# Reviewing a minibinder against a Chamaesiphon metal transporter ATPase

A phenylalanine on an open strand edge distinguishes this site, offering its ring to a binder's side chains and its backbone for strand pairing. The target is the ATPase component of an ABC-type metal ion transport system from Chamaesiphon, possibly a single domain of it. All structures and binding effects here are computed rather than measured, and may be mistaken.

Target sequence: MPDLSLNESPIKVLTSIDINIPQQLHQEPVLAKLIGNYHLVVNFQAAILDRKATGGGWFNLNLEGHPQNIETALTYLQELGVEVFDRGSVPLVFANID

Starting binder, 86 residues: DNELIEEIKRKFEEALKEIAESSNLSPETIEKYKALFDQILEAIILQIEIFADEGKKLKVDAEIIIEPDDDDDELKVIIKAKFKVE

Folding the sequences together gives this model.
Amino acid sequence: MPDLSLNESPIKVLTSIDINIPQQLHQEPVLAKLIGNYHLVVNFQAAILDRKATGGGWFNLNLEGHPQNIETALTYLQELGVEVFDRGSVPLVFANID
Amino acid sequence: DNELIEEIKRKFEEALKEIAESSNLSPETIEKYKALFDQILEAIILQIEIFADEGKKLKVDAEIIIEPDDDDDELKVIIKAKFKVE
């Protein structure tokens, strides 16, 4: 089996998602748990609120981290009842190309 | 890090003030915006603190945009927060 420590760890990726936090979560600390439990950098590309603020909101997020951690985080969101739209992943080094 | 967190808090407070002043929203609706802003702010602070505990510095660029909705007289509130590890 090749030595997996040769480059220290698998590459980090950026995964773009859109999520809708449903009303029944009533401002549960979903975002804080997402950050605190999964070793991710979470960038808020947009958090979009309607005028009536009737739900938790729409969030366009960029998640940066190791793919296994991102997969586990997405599973957590889906099990919680958060609607998740995965817009794709790229290696993190390519995400900073201007 | 305390200066960064206080700057972000001030931006959020200024945005909430602008929302309250720019429309005839009910106090209940303003409180709902505040609750969501607080959740996002808590997440931002937690992220900064986690990286600080690891000895890492973050650059944070946070922006709050308030626009009228194109199809009616509703507001569209967009929060952007970008973090880069130095």

The binder's second strand pairs with target Phe44, Ala47 and Leu49, while its second helix covers a hydrophobic surface including target Leu31, Ile35 and Phe59. Each design is built on and compared with the incumbent, the best so far. Residues belong to the binder unless marked as the target's.

## The helix face and the paired strand

Leucine in place of Ile40, phenylalanine in place of Ala43 and glutamine in place of Glu74 make predicted binding far worse. In the incumbent, helix residue Ile40 rests on target Phe44 and Phe59, Ala43 on target Leu31, and loop residue Glu74 on target Arg51. The variant has no reliable placement. A ring may crowd the space of alanine's methyl group, but that mutation is not isolated.

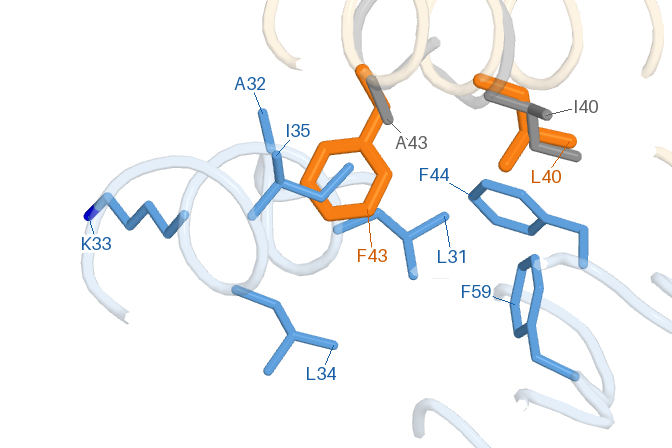
Phenylalanine in place of Ala43 and leucine in place of Ile40, overlaid on the earlier pose, with old side chains gray, new ones orange and target residues, including Leu31, Phe44 and Phe59, blue. These views use one predicted model apiece and draw its polar contacts as dashes; only those that persist from model to model count as bonds in the text.

With glutamate in place of Phe83, the design is expected to bind about as strongly as the incumbent, which stays. This strand position stops packing against target Asn43 but keeps its backbone hydrogen bond there, suggesting the ring is dispensable.

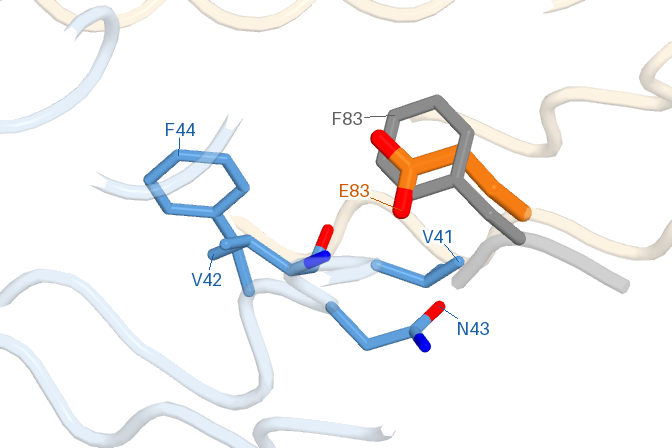
Glutamate in place of Phe83, beside target Val41 through Phe44.

Phenylalanine in place of Leu75 is a predicted improvement and is carried forward. Leucine, early in the second strand, only grazes target Leu49, Asp50 and Arg51. Phenylalanine lies against that arginine and pairs with its backbone, while Tyr33 gains contact with target Ala53. A flat ring suits arginine's broad side chain and may steady this end of the strand.

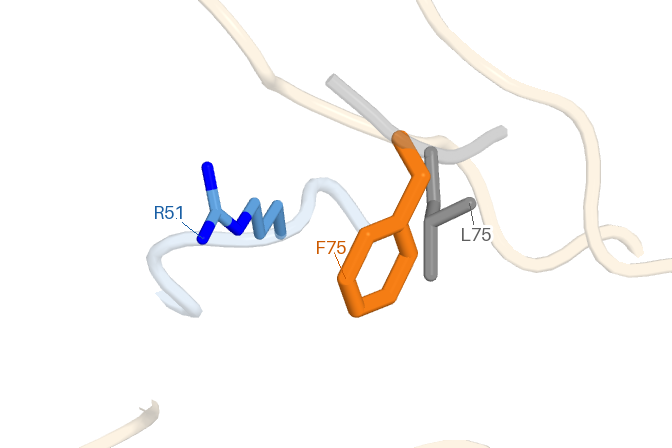
Phenylalanine in place of Leu75, with target Arg51.

Leucine in place of Ile40, asparagine in place of both Gln47 and Lys80, and lysine in place of Phe83 make modelled binding far worse. No dependable complex emerges. The incumbent's Gln47 reaches from the helix across target Ile35 and Val41 to hydrogen-bond with the backbone of target Val42, whereas the side chains at 80 and 83 make little contact. Shortening Gln47 and reshaping Ile40 are therefore the likelier causes.

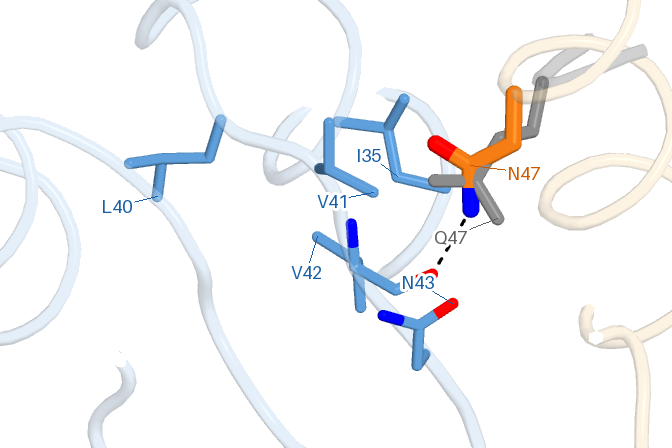
Asparagine in place of Gln47, near target Ile35, Val41 and Val42.

## Around the target's arginine loop

With glutamate in place of Thr29, predicted binding is about as strong as the incumbent's, and threonine stays. This helix position trades packing on target Lys52 for a salt bridge with target Arg51. Phe75 loses its backbone bond to that arginine, which may cancel the gain.

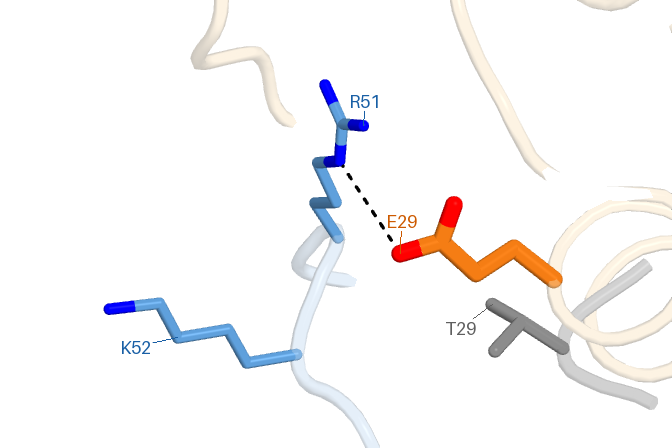
Glutamate in place of Thr29, with target Arg51 and Lys52.

Aspartate in place of Asn24, glutamine in place of Leu36 and leucine in place of Lys82 are together a computed improvement, giving a new incumbent. On the helix, Gln36 keeps leucine's contact with target Leu49, and its amide adds a hydrogen bond to the backbone of target Gly56. On the strand, Leu82 settles against target Gln45, which lysine only brushes. Loop position 24 loses a faint contact with target Arg51. Either new interaction could explain the gain.

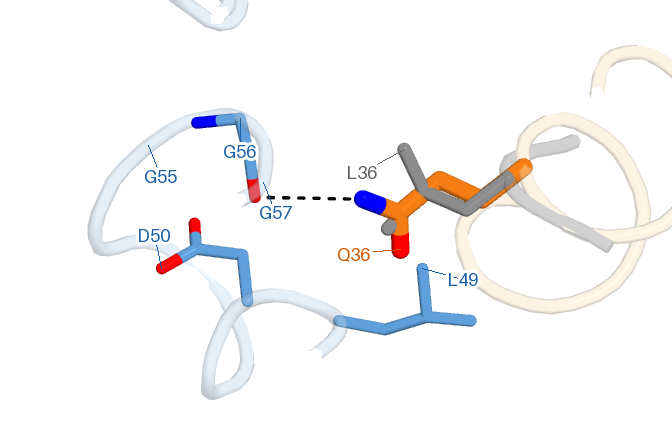
Glutamine in place of Leu36, near target Leu49, Gly55 and Gly56.

Asparagine in place of Asp73 makes no real difference to predicted binding and is set aside. This loop position goes from no lasting contact to skimming target Arg51. Gln36 gains a hydrogen bond to the backbone of target Gly55, without evident benefit.

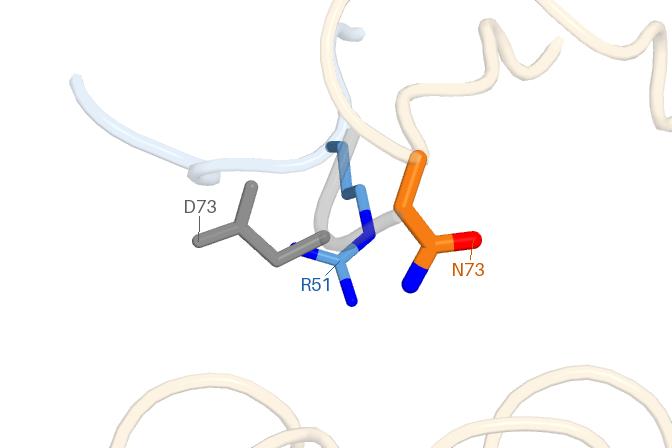
Asparagine in place of Asp73, near target Arg51, with the old binder overlaid on the new pose.

The design with aspartate in place of Glu74 is expected to bind about as strongly as the incumbent and is not adopted. Both acids lie against target Arg51 and form a salt bridge, so the shorter reach seems sufficient. Gln36 again picks up the backbone of target Gly55.

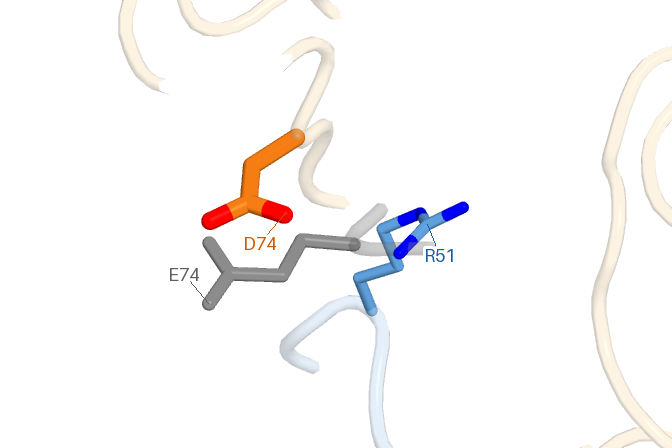
Aspartate in place of Glu74, with target Arg51.

## Along the second helix and the strand beside it

Aspartate in place of Gln36, valine in place of both Ile40 and Ile50, and arginine in place of Ala81 are a large predicted setback. Asp36 loses the bond to target Gly56, though the valines keep much of the isoleucines' contact. Arg81 still touches target Phe44 but no longer pairs with its backbone. Val77 likewise unpairs from target Leu49, and Gln39 loses its bond to target His26. The bulky arginine may pry the strands apart, although it is not tested alone.

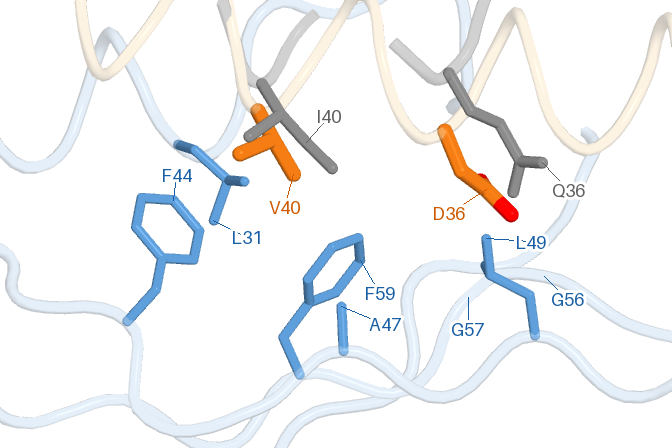
Aspartate in place of Gln36 and valine in place of Ile40, near target Phe44, Leu49, Gly56 and Phe59.

Alanine in place of Lys32 and leucine in place of Phe51 make modelled binding better, and both are kept. Each trims a helix side chain: position 32 remains marginally in touch with target Ala53, and position 51 eases off target Val41. Ile44 now meets target Phe44, while Lys56 approaches the like charge of target Lys12. The helix may seat better, but the local contacts do not explain the gain.

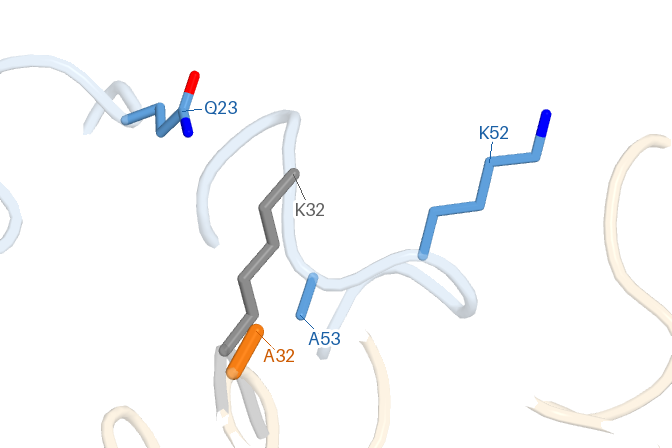
Alanine in place of Lys32, with target Gln23, Lys52 and Ala53.

With valine in place of Leu25, Gln47 and Ile79, and tyrosine in place of Phe83, the design is predicted to bind far less strongly than the incumbent. Its position on the target is uncertain. In the incumbent, loop residue Leu25 leans on target Arg51 and Ile79 pairs with target Ala47. Valine cannot supply Gln47's side-chain hydrogen bond to target Val42, one plausible cause among several.

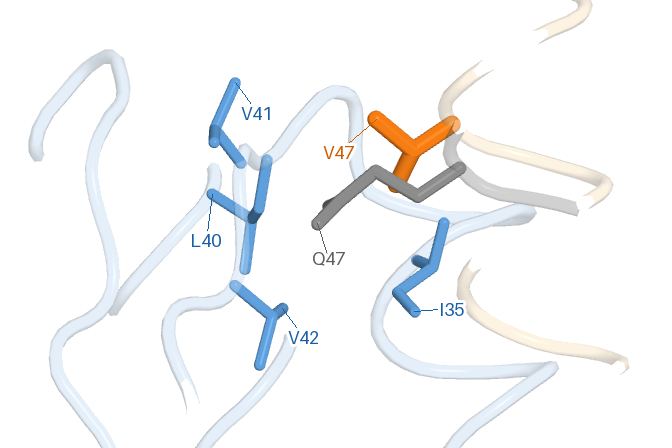
Valine in place of Gln47, overlaid on the earlier pose near target Ile35, Val41 and Val42.

Isoleucine in place of both Leu51 and Ala81 is a computed setback. Position 51 still only grazes target Val41, and Ile81 retains both pairing and packing with target Phe44. However, Ile44 loses that ring and Val77 no longer packs against target Leu49. Together with the arginine result, this suggests that bulk at 81 displaces its neighbours.

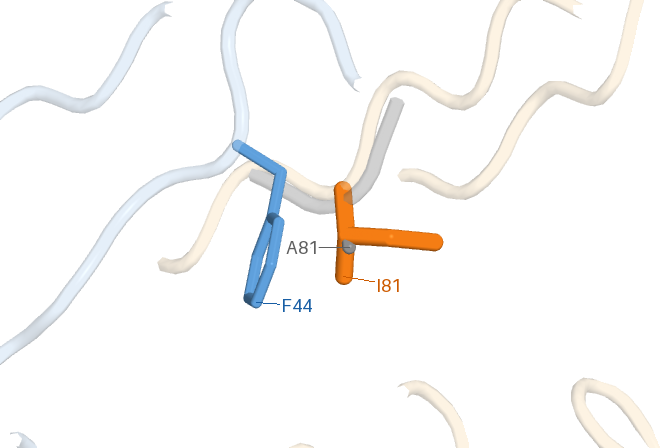
Isoleucine in place of Ala81, with target Phe44.

Methionine in place of Gln36 and asparagine in place of both Gln47 and Leu82 make predicted binding far worse. The binder shifts, with Met36 leaving target Leu49 for target Ile48 and Phe59. Asn47 keeps the hydrogen bond to target Val42 but loses packing there and on target Val41, and Asn82 gives up target Gln45. Phe83 reaches target Phe44, but the Glu74 salt bridge breaks. Keeping the bond at 47 is apparently insufficient when the surrounding fit changes.

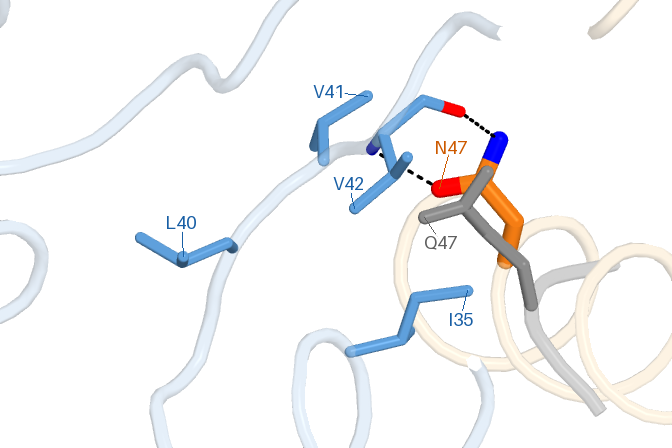
Asparagine in place of Gln47, with target Ile35, Leu40, Val41 and Val42.

## The charged rim

With glutamate in place of Thr29, lysine in place of Asp38, glutamine in place of Glu54 and asparagine in place of Asp73, the design is expected to bind more strongly and becomes the incumbent. Glu29 turns a light touch on target Arg51 into a salt bridge, while the other new residues make no persistent contact. Glu29 and Asn73 each change little alone on earlier incumbents, so the gain may depend on the combination, perhaps through a less negative binder surface.

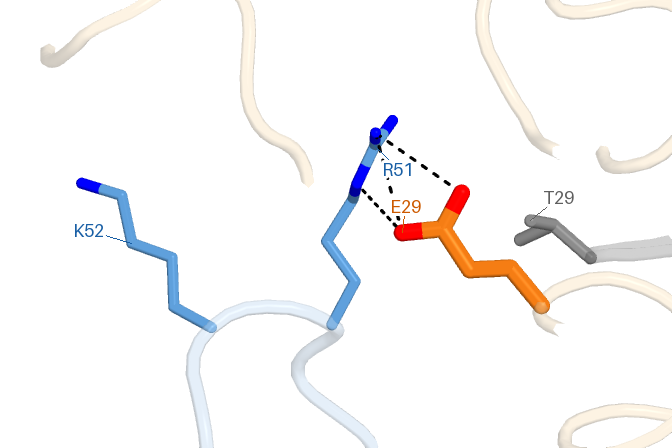
Glutamate in place of Thr29, beside target Arg51 and Lys52.

## The middle of the helix face and the outer surface

Methionine in place of Phe37, serine in place of Gln39, leucine in place of Ile79 and aspartate in place of Phe83 are a large modelled setback. The design finds no convincing bound arrangement. In the incumbent, Phe37 covers target Leu49, Gln39 bonds to the backbone of target His26, and Ile79 pairs with target Ala47. Since glutamate is tolerated at 83, suspicion falls on the lost ring at 37, serine's short reach or leucine's weaker strand preference.

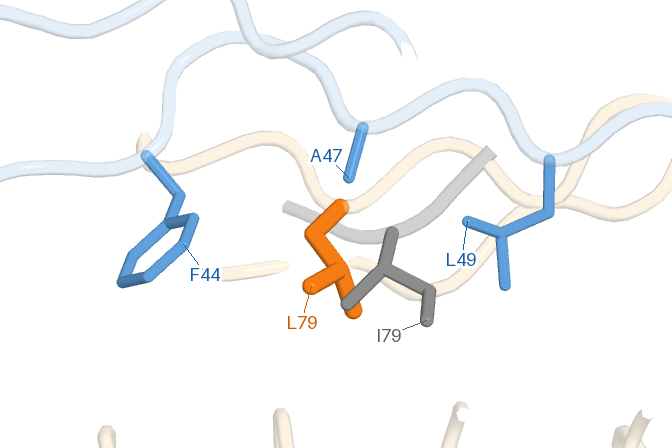
Leucine in place of Ile79, with target Phe44, Ala47 and Leu49.

Lysine in place of Gln39 and arginine in place of Leu46 make computed binding far worse. Again the binder cannot be placed with confidence. Leu46 ordinarily sits on target Ala32 and Ile35, a nonpolar patch probably ill suited to a charge, and lysine may also disturb the bond to target His26.

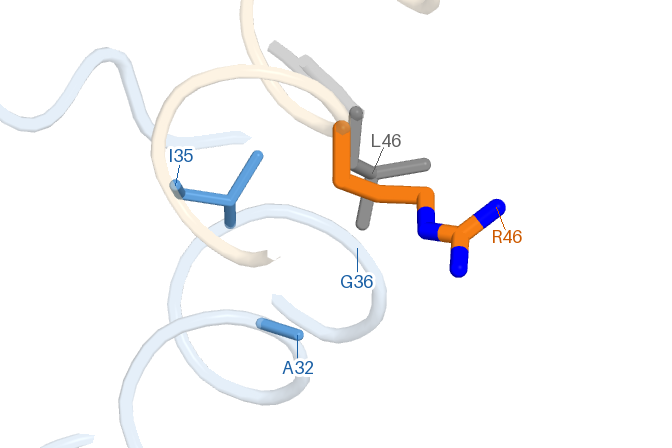
Arginine in place of Leu46, overlaid on the earlier pose near target Ala32, Ile35 and Gly36.

With aspartate in place of Glu14, predicted binding is about as strong as the incumbent's, and glutamate stays. Neither acid on the first helix has a stable target contact, which likely explains the indifference.

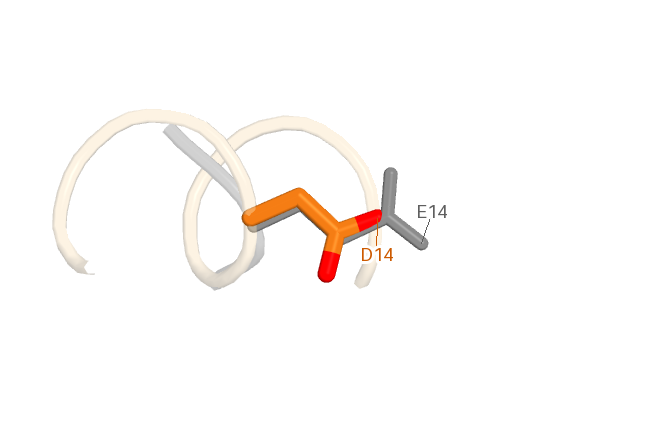
Aspartate in place of Glu14, with no target residue close enough to draw.

## The whole interface

The best design overall carries Asp24, Glu29, Ala32, Gln36, Lys38, Leu51, Gln54, Asn73, Phe75 and Leu82. It is predicted to bind far better than the start, with a confidently modelled interface.

Final binder: DNELIEEIKRKFEEALKEIAESSDLSPEEIEAYKAQFKQILEAIILQIEILADQGKKLKVDAEIIIEPDDDDNEFKVIIKALFKVE

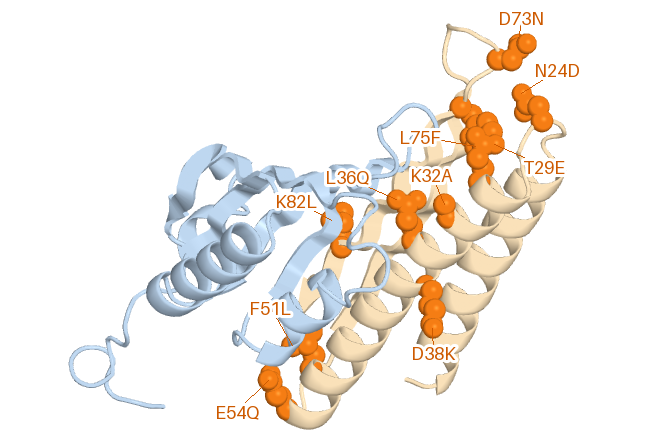
The final complex, with the target pale blue, the binder pale orange and side chains that differ from the start as orange spheres.

The predictions favor a binder strand whose Val77, Ile79 and Ala81 pair with target Leu49, Ala47 and Phe44, with a small side chain at 81. Phenylalanine at 75 is the only mutation that helps on its own, while leucine at 82, against target Gln45, belongs to a favorable group.

On the helix, they favor hydrophobic cover: Tyr33 and Phe37 on target Leu49, Ile40 on target Phe59, Ile44 on target Phe44, a small Ala43 by target Leu31, and Leu46 on target Ala32 and Ile35. Long, neutral glutamines suit 36, 39 and 47, within reach of the target backbone. Around target Arg51, the best design supplies acids at 24 and 29 and packing from Leu25 and Tyr33, though adding a salt bridge alone brings no clear gain.

The predictions argue against bulk at 43 or 81, charge at 46, shorter residues at 47, and replacing Gln39, Ile40 or Ile79. Each of these cautions comes from grouped mutations, so individual blame remains an inference.